Minibinder design against an Actinomycetes FAD dependent oxidoreductase

This site on an Actinomycetes FAD dependent oxidoreductase posed a mixed chemical problem: an exposed strand edge needed hydrogen-bond partners, while a partly nonpolar helix and several arginines lay around it. All structures and binding effects here were computed from modelled interfaces, not measured.

Target sequence: MTAELAVVGGGIVGCFTAYEAARAGRRVTLLERTAVAAGATAWSAGISFPLGRTPAHRRLVRLAADGYDRLAGTGGAQFLRALRIVYVVRRSGLDEFRERVVGAAVRPVTDEERDGVERLLPGVRIGAEEVLVALDGRGFAVDAGGLAGWLAGQVDVHTGQDITSVTRDGDGYRLTAGDTEWSTDQVVLATGPWTGPRPRSSLRVKRIAALHADLDTGPGDLVVSFVDDDLFFLPRPGDTTLVSFYRDVWDVDPADVDGRADTEDLRQGREAVHRRCPAAAGAITGGRAFCDAYTPGRLPLVTGYGPGLVRVHGGSGSGVRFAPGLATDALALVRTSEHPVAGR

Starting binder, 92 residues: LEDALKRLVILVSDGADSIKIEIDDDEDDDWVSVIAESEEAVFAIEIAKDDLGGKDVDDLRDEAEDVDYGDFEVKNIELDDDGIVTVYLKRK

In silico complex, binder last:
């Protein structure tokens, strides 16, 4: 089995990487161990805040926005929906917040937006030292599972390919999945630290939990984010509102995370919600949990391991919103010297 | 090493006035890690020690100093007690 580029991993990053490579005219094969969009992609909130804590994060926000914009006019666009996001920010932190914003101006919320916040969160508690702001048209949600499936459908995808070995073979690489071998000139590994060359010791696995709440979402496009609480409410069409909250659990064995919120996730999440809105805390019906690998600075890594061999990992909870940007960087690094002397 | 350094500089150089490169020769690893960082971009390449032909950290420092970094020139280069070579590049 022969390809110019093999992309390993059928999460959203791998799917975008294969899609963009195919769009650029490369002969690409996408290899997935089980099913497209399994794992973290399946459980992600999929929200893209136009915020970056560092200049490097802000660059990824810009690159990712460009990549998502390239879906316009394709079937992939159906998996994106525009959001209006209201941010609750301490007045003392507003200048720092403004520095994080990419491609938009901070403005006060409108009366309609304020009414939407109260509708979603009746009796919400906003301190006298807090302000409500919004950004002009910059937020969106991604149906990450649906989009990954659509992207994979645009390329040569093979599931059931558990790649356990990637070795140099002449000017290219040999990949092994059980009795199947793949021959390729270049490889992008988009499976995190779990497969391929040894994982970096600086990565840590973090538990991510979110709750589900039955809230009155109105039109269903208004998000409320309590910036200083690390808490946000994301309406989902035809489904419960997703509630993201601060859950500080590290060094988790992925095998111990079964997709469901545990008792402590529910207790802590309800408590965080109750501090802002007791009615919303009473509307919580359950939750979900997964895990992801984090870098110390929360910046995903694109690392080369040889001529034409690249890994994308350390998604740090941002794999979906950064996916097209990470794909762009992975494809830039996987090329050798801007010239076809592959493998040298 | 030279090809990795040139490639990393190209990848992080857009709009940058300066670039910092760290070459980490960890004794307990079979790899040398090269990380290039500008204000807005970070990329890394890991090189198998077998591909370096027995070069030590002093050899890596000397090689890094002699590379042609295109629009950038070496402002300073340091080797610390942990075996990390740091190359500071500034736009010409």
């Amino acid at each position: 089995m022969t390809a110019e580029l093999a992309v390993v991993g059928g999460g959203i990053v791998g799917c975008f990487t294969a899609y963009e490579a195919a769009r650029a005219g490369r002969r690409v094969t996408l290899l997935e161990r089980t099913a497209v969009a399994a794992g973290a992609t399946a459980w992600s909130a999929g929200i893209s805040f136009p915020l970056g804590r560092t200049p490097a994060h802000r660059r990824l926000v810009r690159l990712a926005a460009d990549g998502y914009d390239r879906l316009a006019g394709t079937g992939g666009a159906q998996f994106l929906r525009a959001l209006r996001i209201v941010y609750v920010v301490r007045r003392s932190g507003l200048d720092e917040f403004r520095e994080r914003v990419v491609g938009a101006a901070v403005r006060p919320v409108t009366d309609e937006e304020r009414d939407g916040v109260e509708r979603l969160l009746p009796g919400v508690r906003i301190g006298a030292e807090e302000v409500l702001v919004a950004l002009d048209g910059r937020g969106f949600a991604v149906d990450a599972g649906g989009l990954a499936g659509w992207l994979a459908g645009q390329v040569d995808v093979h599931t059931g390919q558990d790649i356990t070995s990637v070795t140099r073979d002449g000017d290219g690489y040999r990949l092994t999945a059980g009795d199947t071998e793949w021959s390729t000139d270049q490889v992008v590994l988009a499976t995190g630290p779990w497969t391929g060359p040894r994982p970096r010791s600086s990565l840590r696995v973090k538990r991510i939990a979110a709750l589900h709440a039955d809230l009155d979402t109105g039109p269903g496009d208004l998000v409320v984010s309590f910036v200083d609480d690390d808490l946000f409410f994301l309406p989902r069409p035809g489904d419960t509102t997703l509630v993201s909250f601060y859950r500080d659990v590290w060094d988790v064995d992925p095998a111990d995370v079964d997709g469901r919120a545990d008792t402590e996730d529910l207790r802590q999440g309800r408590e965080a919600v109750h501090r802002r809105c007791p009615a919303a805390a009473g509307a919580i019906t359950g939750g979900r949990a997964f895990c992801d690998a984090y870098t110390p600075g929360r910046l995903p890594l694109v690392t080369g391991y040889g001529p034409g061999l690249v890994r994308v990992h350390g998604g740090s909870g941002s794999g979906v919103r950064f996916a097209p940007g990470l794909a762009t960087d992975a494809l830039a690094l996987v090329r050798t010297s801007e010239h076809p002397v592959a493998g040298r | 090493l030279e090809d990795a350094l040139k490639r990393l500089v190209i990848l992080v150089s857009d709009g940058a006035d300066s670039i910092k490169i760290e070459i980490d020769d960890d004794e307990d690893d079979d790899w040398v890690s090269v990380i290039a960082e500008s204000e807005e971009a970070v990329f890394a390449i890991e090189i198998a020690k077998d591909d370096l032909g027995g070069k030590d950290v002093d050899d890596l420092r000397d090689e890094a100093e002699d590379v042609d970094y295109g629009d950038f020139e070496v402002k300073n280069i340091e080797l610390d007690d942990d075996g990390i070579v740091t190359v500071y590049l500034k736009r010409k």

Initially, the binder's third strand paired through A44 and E46 with the backbone of target V302 and G304. Binder F43, on that strand, and L11, on the first helix, met the target helix around L333.

1. A41R with E46D, both on the third strand, was a large predicted gain for binding. The shorter D46 kept the salt bridge to target R200 and added a hydrogen bond to Y305. R41 lay against target R59, as alanine had, despite their like charges. Binder R7 and L11 also reached target T336, and binder I35 met target R200. Neither substitution was tested alone, and both were carried forward.

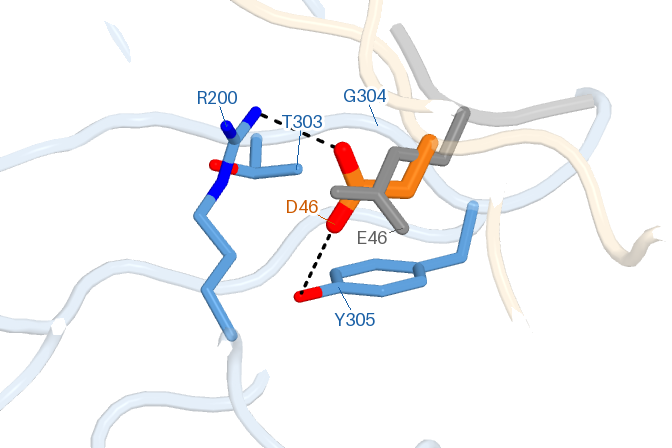
E46D beside target R200, T303, G304 and Y305, with the old side chain gray, the new one orange and target residues blue. The close-ups each come from a single predicted structure, whose polar contacts are dashed; the text follows the consensus of the predictions, so the two can differ.

2. Upon R41Q, the complex was predicted to form less readily than with the best design so far. Glutamine still touched target R59 and removed the like-charge pairing, so the contacts did not explain the loss. R41 stayed.

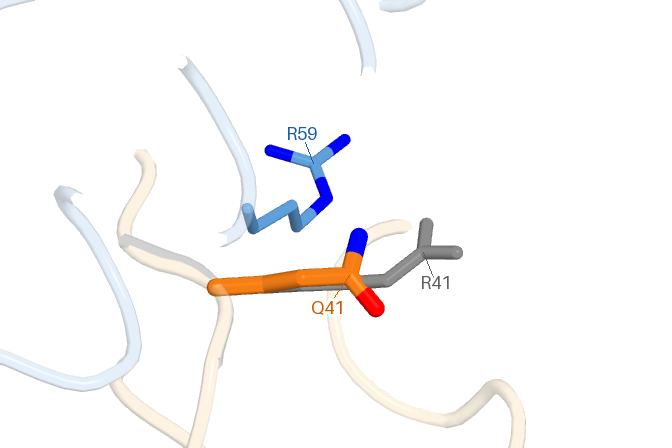
R41Q beside target R59.

3. D14P seemed to help predicted binding. Neither residue at this loop position made lasting target contact, and the hydrogen bond from binder D46 to target Y305 disappeared. Proline may have stiffened the loop, though the contacts offered no explanation. P14 was kept.

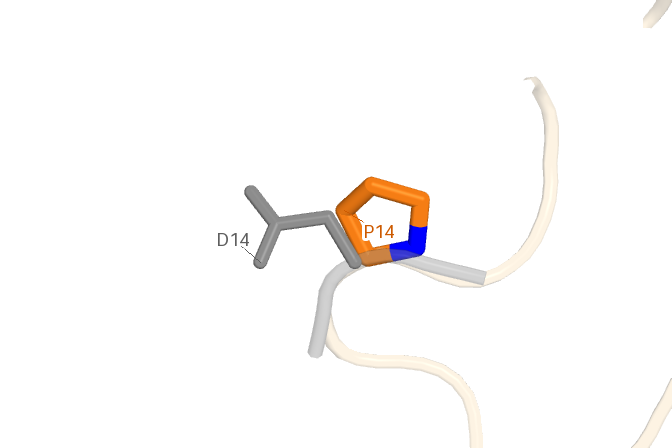
D14P, with no target residue near enough to draw.

4. With G83N, the binder's affinity was expected to hold steady. This fifth-strand position did not engage the target with either residue, and G83 was retained.

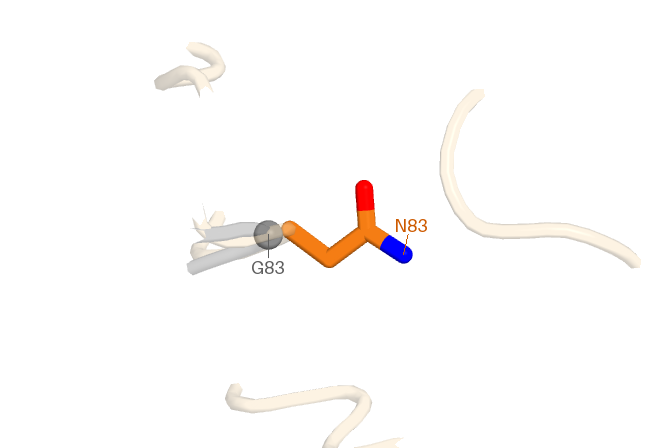
G83N, with no target residue near enough to draw.

5. For the L1M, I10Y, D25Y and E65D mutant, the modelled interface bound better. On the first helix, I10 had lacked a steady partner, whereas the larger tyrosine rested against target T336, V341 and R344. Binder positions 1 (chain start), 25 (first strand) and 65 (second helix) stayed off the interface. The aromatic ring was thus a plausible cause, though not an isolated one. All four substitutions were carried forward.

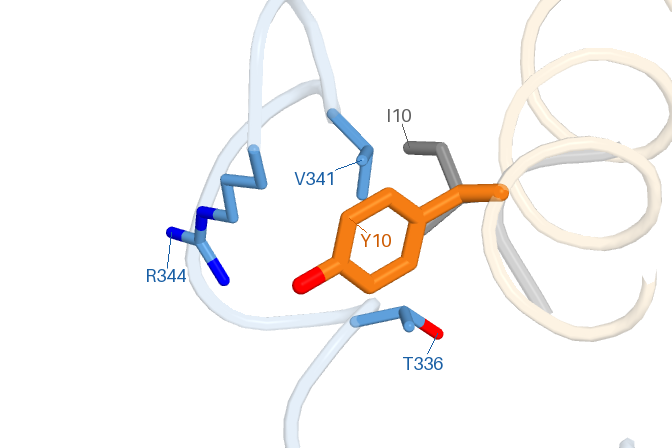
I10Y beside target T336, V341 and R344.

6. V85I was predicted to be binding-neutral. It added a little bulk to the fifth strand, where neither side chain held on to the target, and was not adopted.

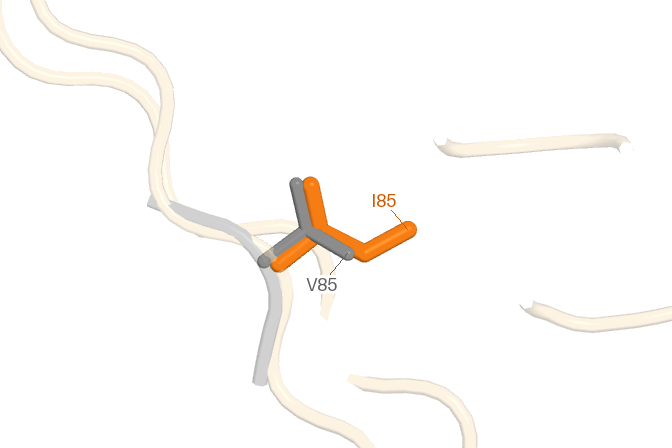
V85I, with no target residue near enough to draw.

7. Upon D3W, Y10T, F43H and I45T, the complex was predicted to form far less readily. The mutant could not be placed reliably, so its contacts were unknown. Previously, F43 had covered target V302, D329 and L333, and I45 had met target G304 and L333, while first-helix D3 had no regular partner. Making that nonpolar strand face polar probably hurt, as might losing the Y10 ring. Nothing was kept.

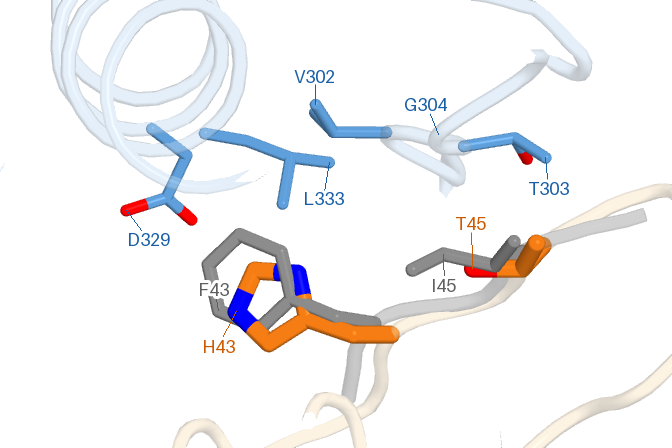
F43H and I45T with target V302, G304, D329 and L333.

8. Y10E, E39L, F43R and I45K together seemed to hurt predicted binding severely. No dependable bound arrangement emerged. Charged groups, which are costly to bury, replaced the packing side chains at binder positions 10, 43 and 45, a likely source of the loss. The effect of replacing loop residue E39, which had touched target P55, could not be separated. The mutant was dropped.

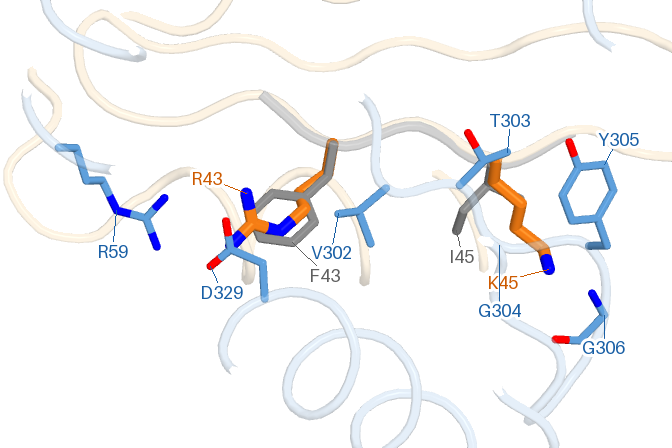
F43R and I45K laid onto the earlier design's pose, near target R59, V302, G304 and D329.

9. With D30W, W31D, S33H and E39V, affinity was expected to fall. On the second strand, W31 had lain against target R198 and Y305; aspartate instead made a salt bridge and a backbone hydrogen bond with target R200, which H33 also met more fully than serine had. In the loops, position 30 stayed unengaged and V39 still touched target P55. Binder A44 and D46 lost their packing against target L301 and T303, respectively. The new polar contacts apparently did not repay the lost packing, and none of the substitutions was kept.

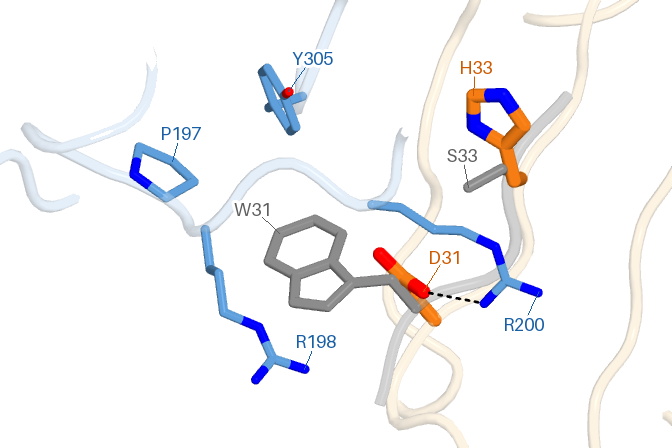
W31D and S33H beside target P197, R198, R200 and Y305.

10. For the R7S, L11F, D29Y and D46M mutant, the modelled interface bound worse. On the first helix, S7 only grazed target T336, to which arginine had hydrogen-bonded, while F11 kept leucine's partners. Loop residue Y29 traded a salt bridge with target R198 for a hydrogen bond to its backbone. M46 preserved strand pairing but lost the salt bridge to target R200. The binder shifted, taking its Y10 off target T336 and V341 and its F43 off target L333. Losing the acids may have loosened its placement. The best design so far stood.

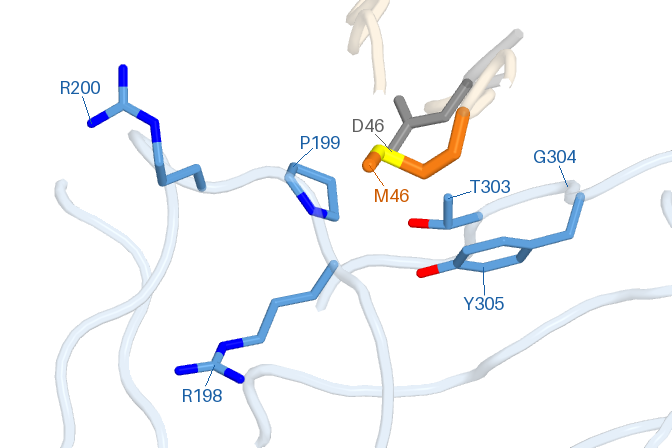
D46M beside target R198, P199, R200 and Y305.

11. Y10K, R41A, F43R and I45V amounted to a large predicted loss for binding. The binder's position on the target became uncertain. Positive charges replaced the rings at positions 10 and 43, while smaller side chains replaced those that had faced target R59 and L333. Lost nonpolar packing was again a reasonable inference, though no single substitution could be blamed. All were discarded.

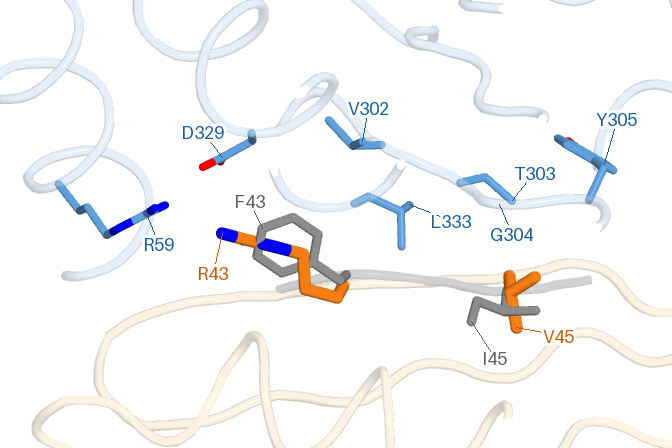
F43R and I45V laid onto the earlier design's pose, near target V302, G304, D329 and L333.

12. Upon L11G, the complex was predicted to form much less readily. Leucine had nestled against target A332, L333 and T336. Glycine kept none of these contacts, and neighbouring binder Y10 lost target T336 and V341. This single substitution suggested that leucine both supplied packing and steadied the first helix, which flexible glycine would do poorly. L11 stayed.

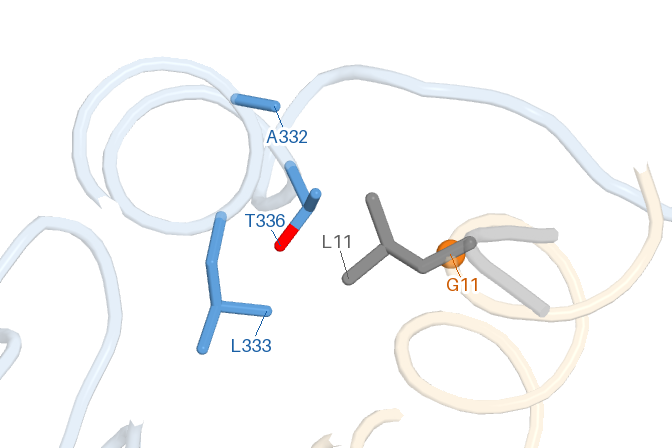
L11G beside target A332, L333 and T336.

13. Y10K with D46Y seemed to hurt predicted binding greatly. K10 held none of tyrosine's contacts. Y46 maintained strand pairing and touched target P199 but gave up the salt bridge to R200. Binder L11 also lost target T336, and binder A44 lost target L301. Either the missing ring at position 10 or the missing acid could have driven the loss, and neither substitution was kept.

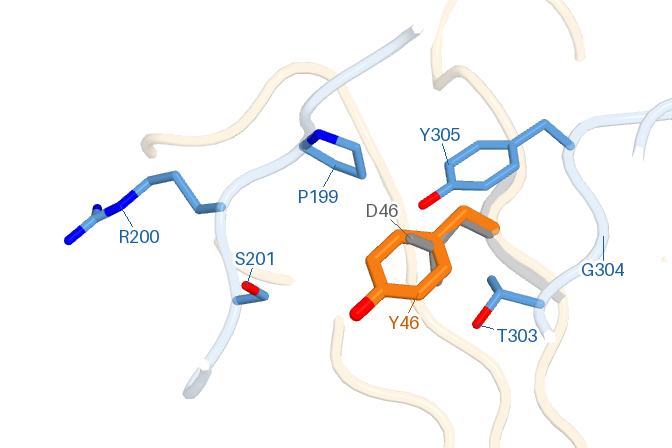
D46Y beside target P199, R200, T303 and Y305.

14. With R7I and D46E, affinity was expected to stay about level. I7 exchanged the hydrogen bond to target T336 for broader packing across T336, S337 and P340. E46 kept strand pairing and touched target R200 without a salt bridge. The effects may have been small or may have cancelled, and the best design so far was unchanged.

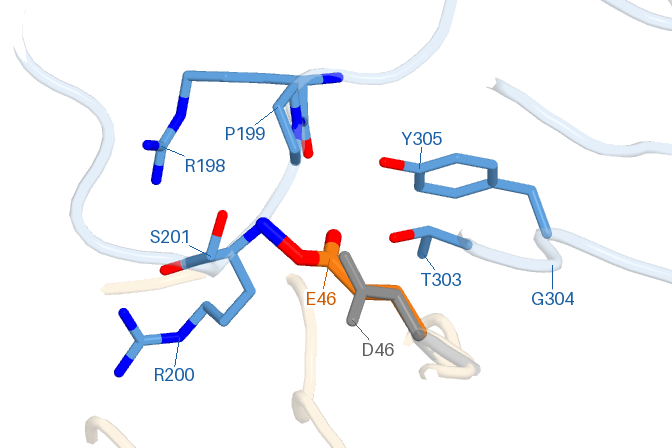
D46E beside target R200, G304 and Y305.

The overall best was mutant 5, carrying L1M, I10Y, D14P, D25Y, A41R, E46D and E65D. Its interface was modelled with confidence, and it was predicted to bind far better than the starting binder.

Final sequence: MEDALKRLVYLVSPGADSIKIEIDYDEDDDWVSVIAESEERVFAIDIAKDDLGGKDVDDLRDEADDVDYGDFEVKNIELDDDGIVTVYLKRK

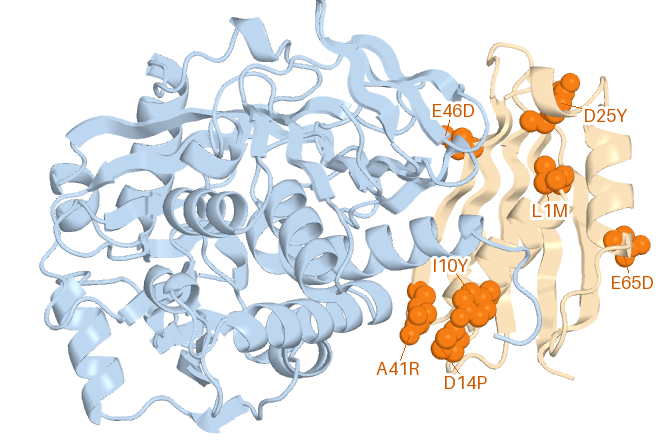
The final complex, with the target pale blue, the binder pale orange and side chains that differ from the start as orange spheres.

The predictions favored a binder strand paired through positions 44 and 46 with target V302 and G304, next to a nonpolar face of binder L11, F43 and I45 around target L333. Evidence was most direct for L11, as the other two changed only in combinations. They also favored an aromatic ring at binder position 10, proline at 14 and arginine over glutamine at 41. More tentatively, they favored binder W31 against target Y305, and acids at binder positions 29 and 46 facing target R198 and R200. They argued against glycine at position 11, polar or charged replacements at 10, 43 and 45, and combinations that removed the acid at 46.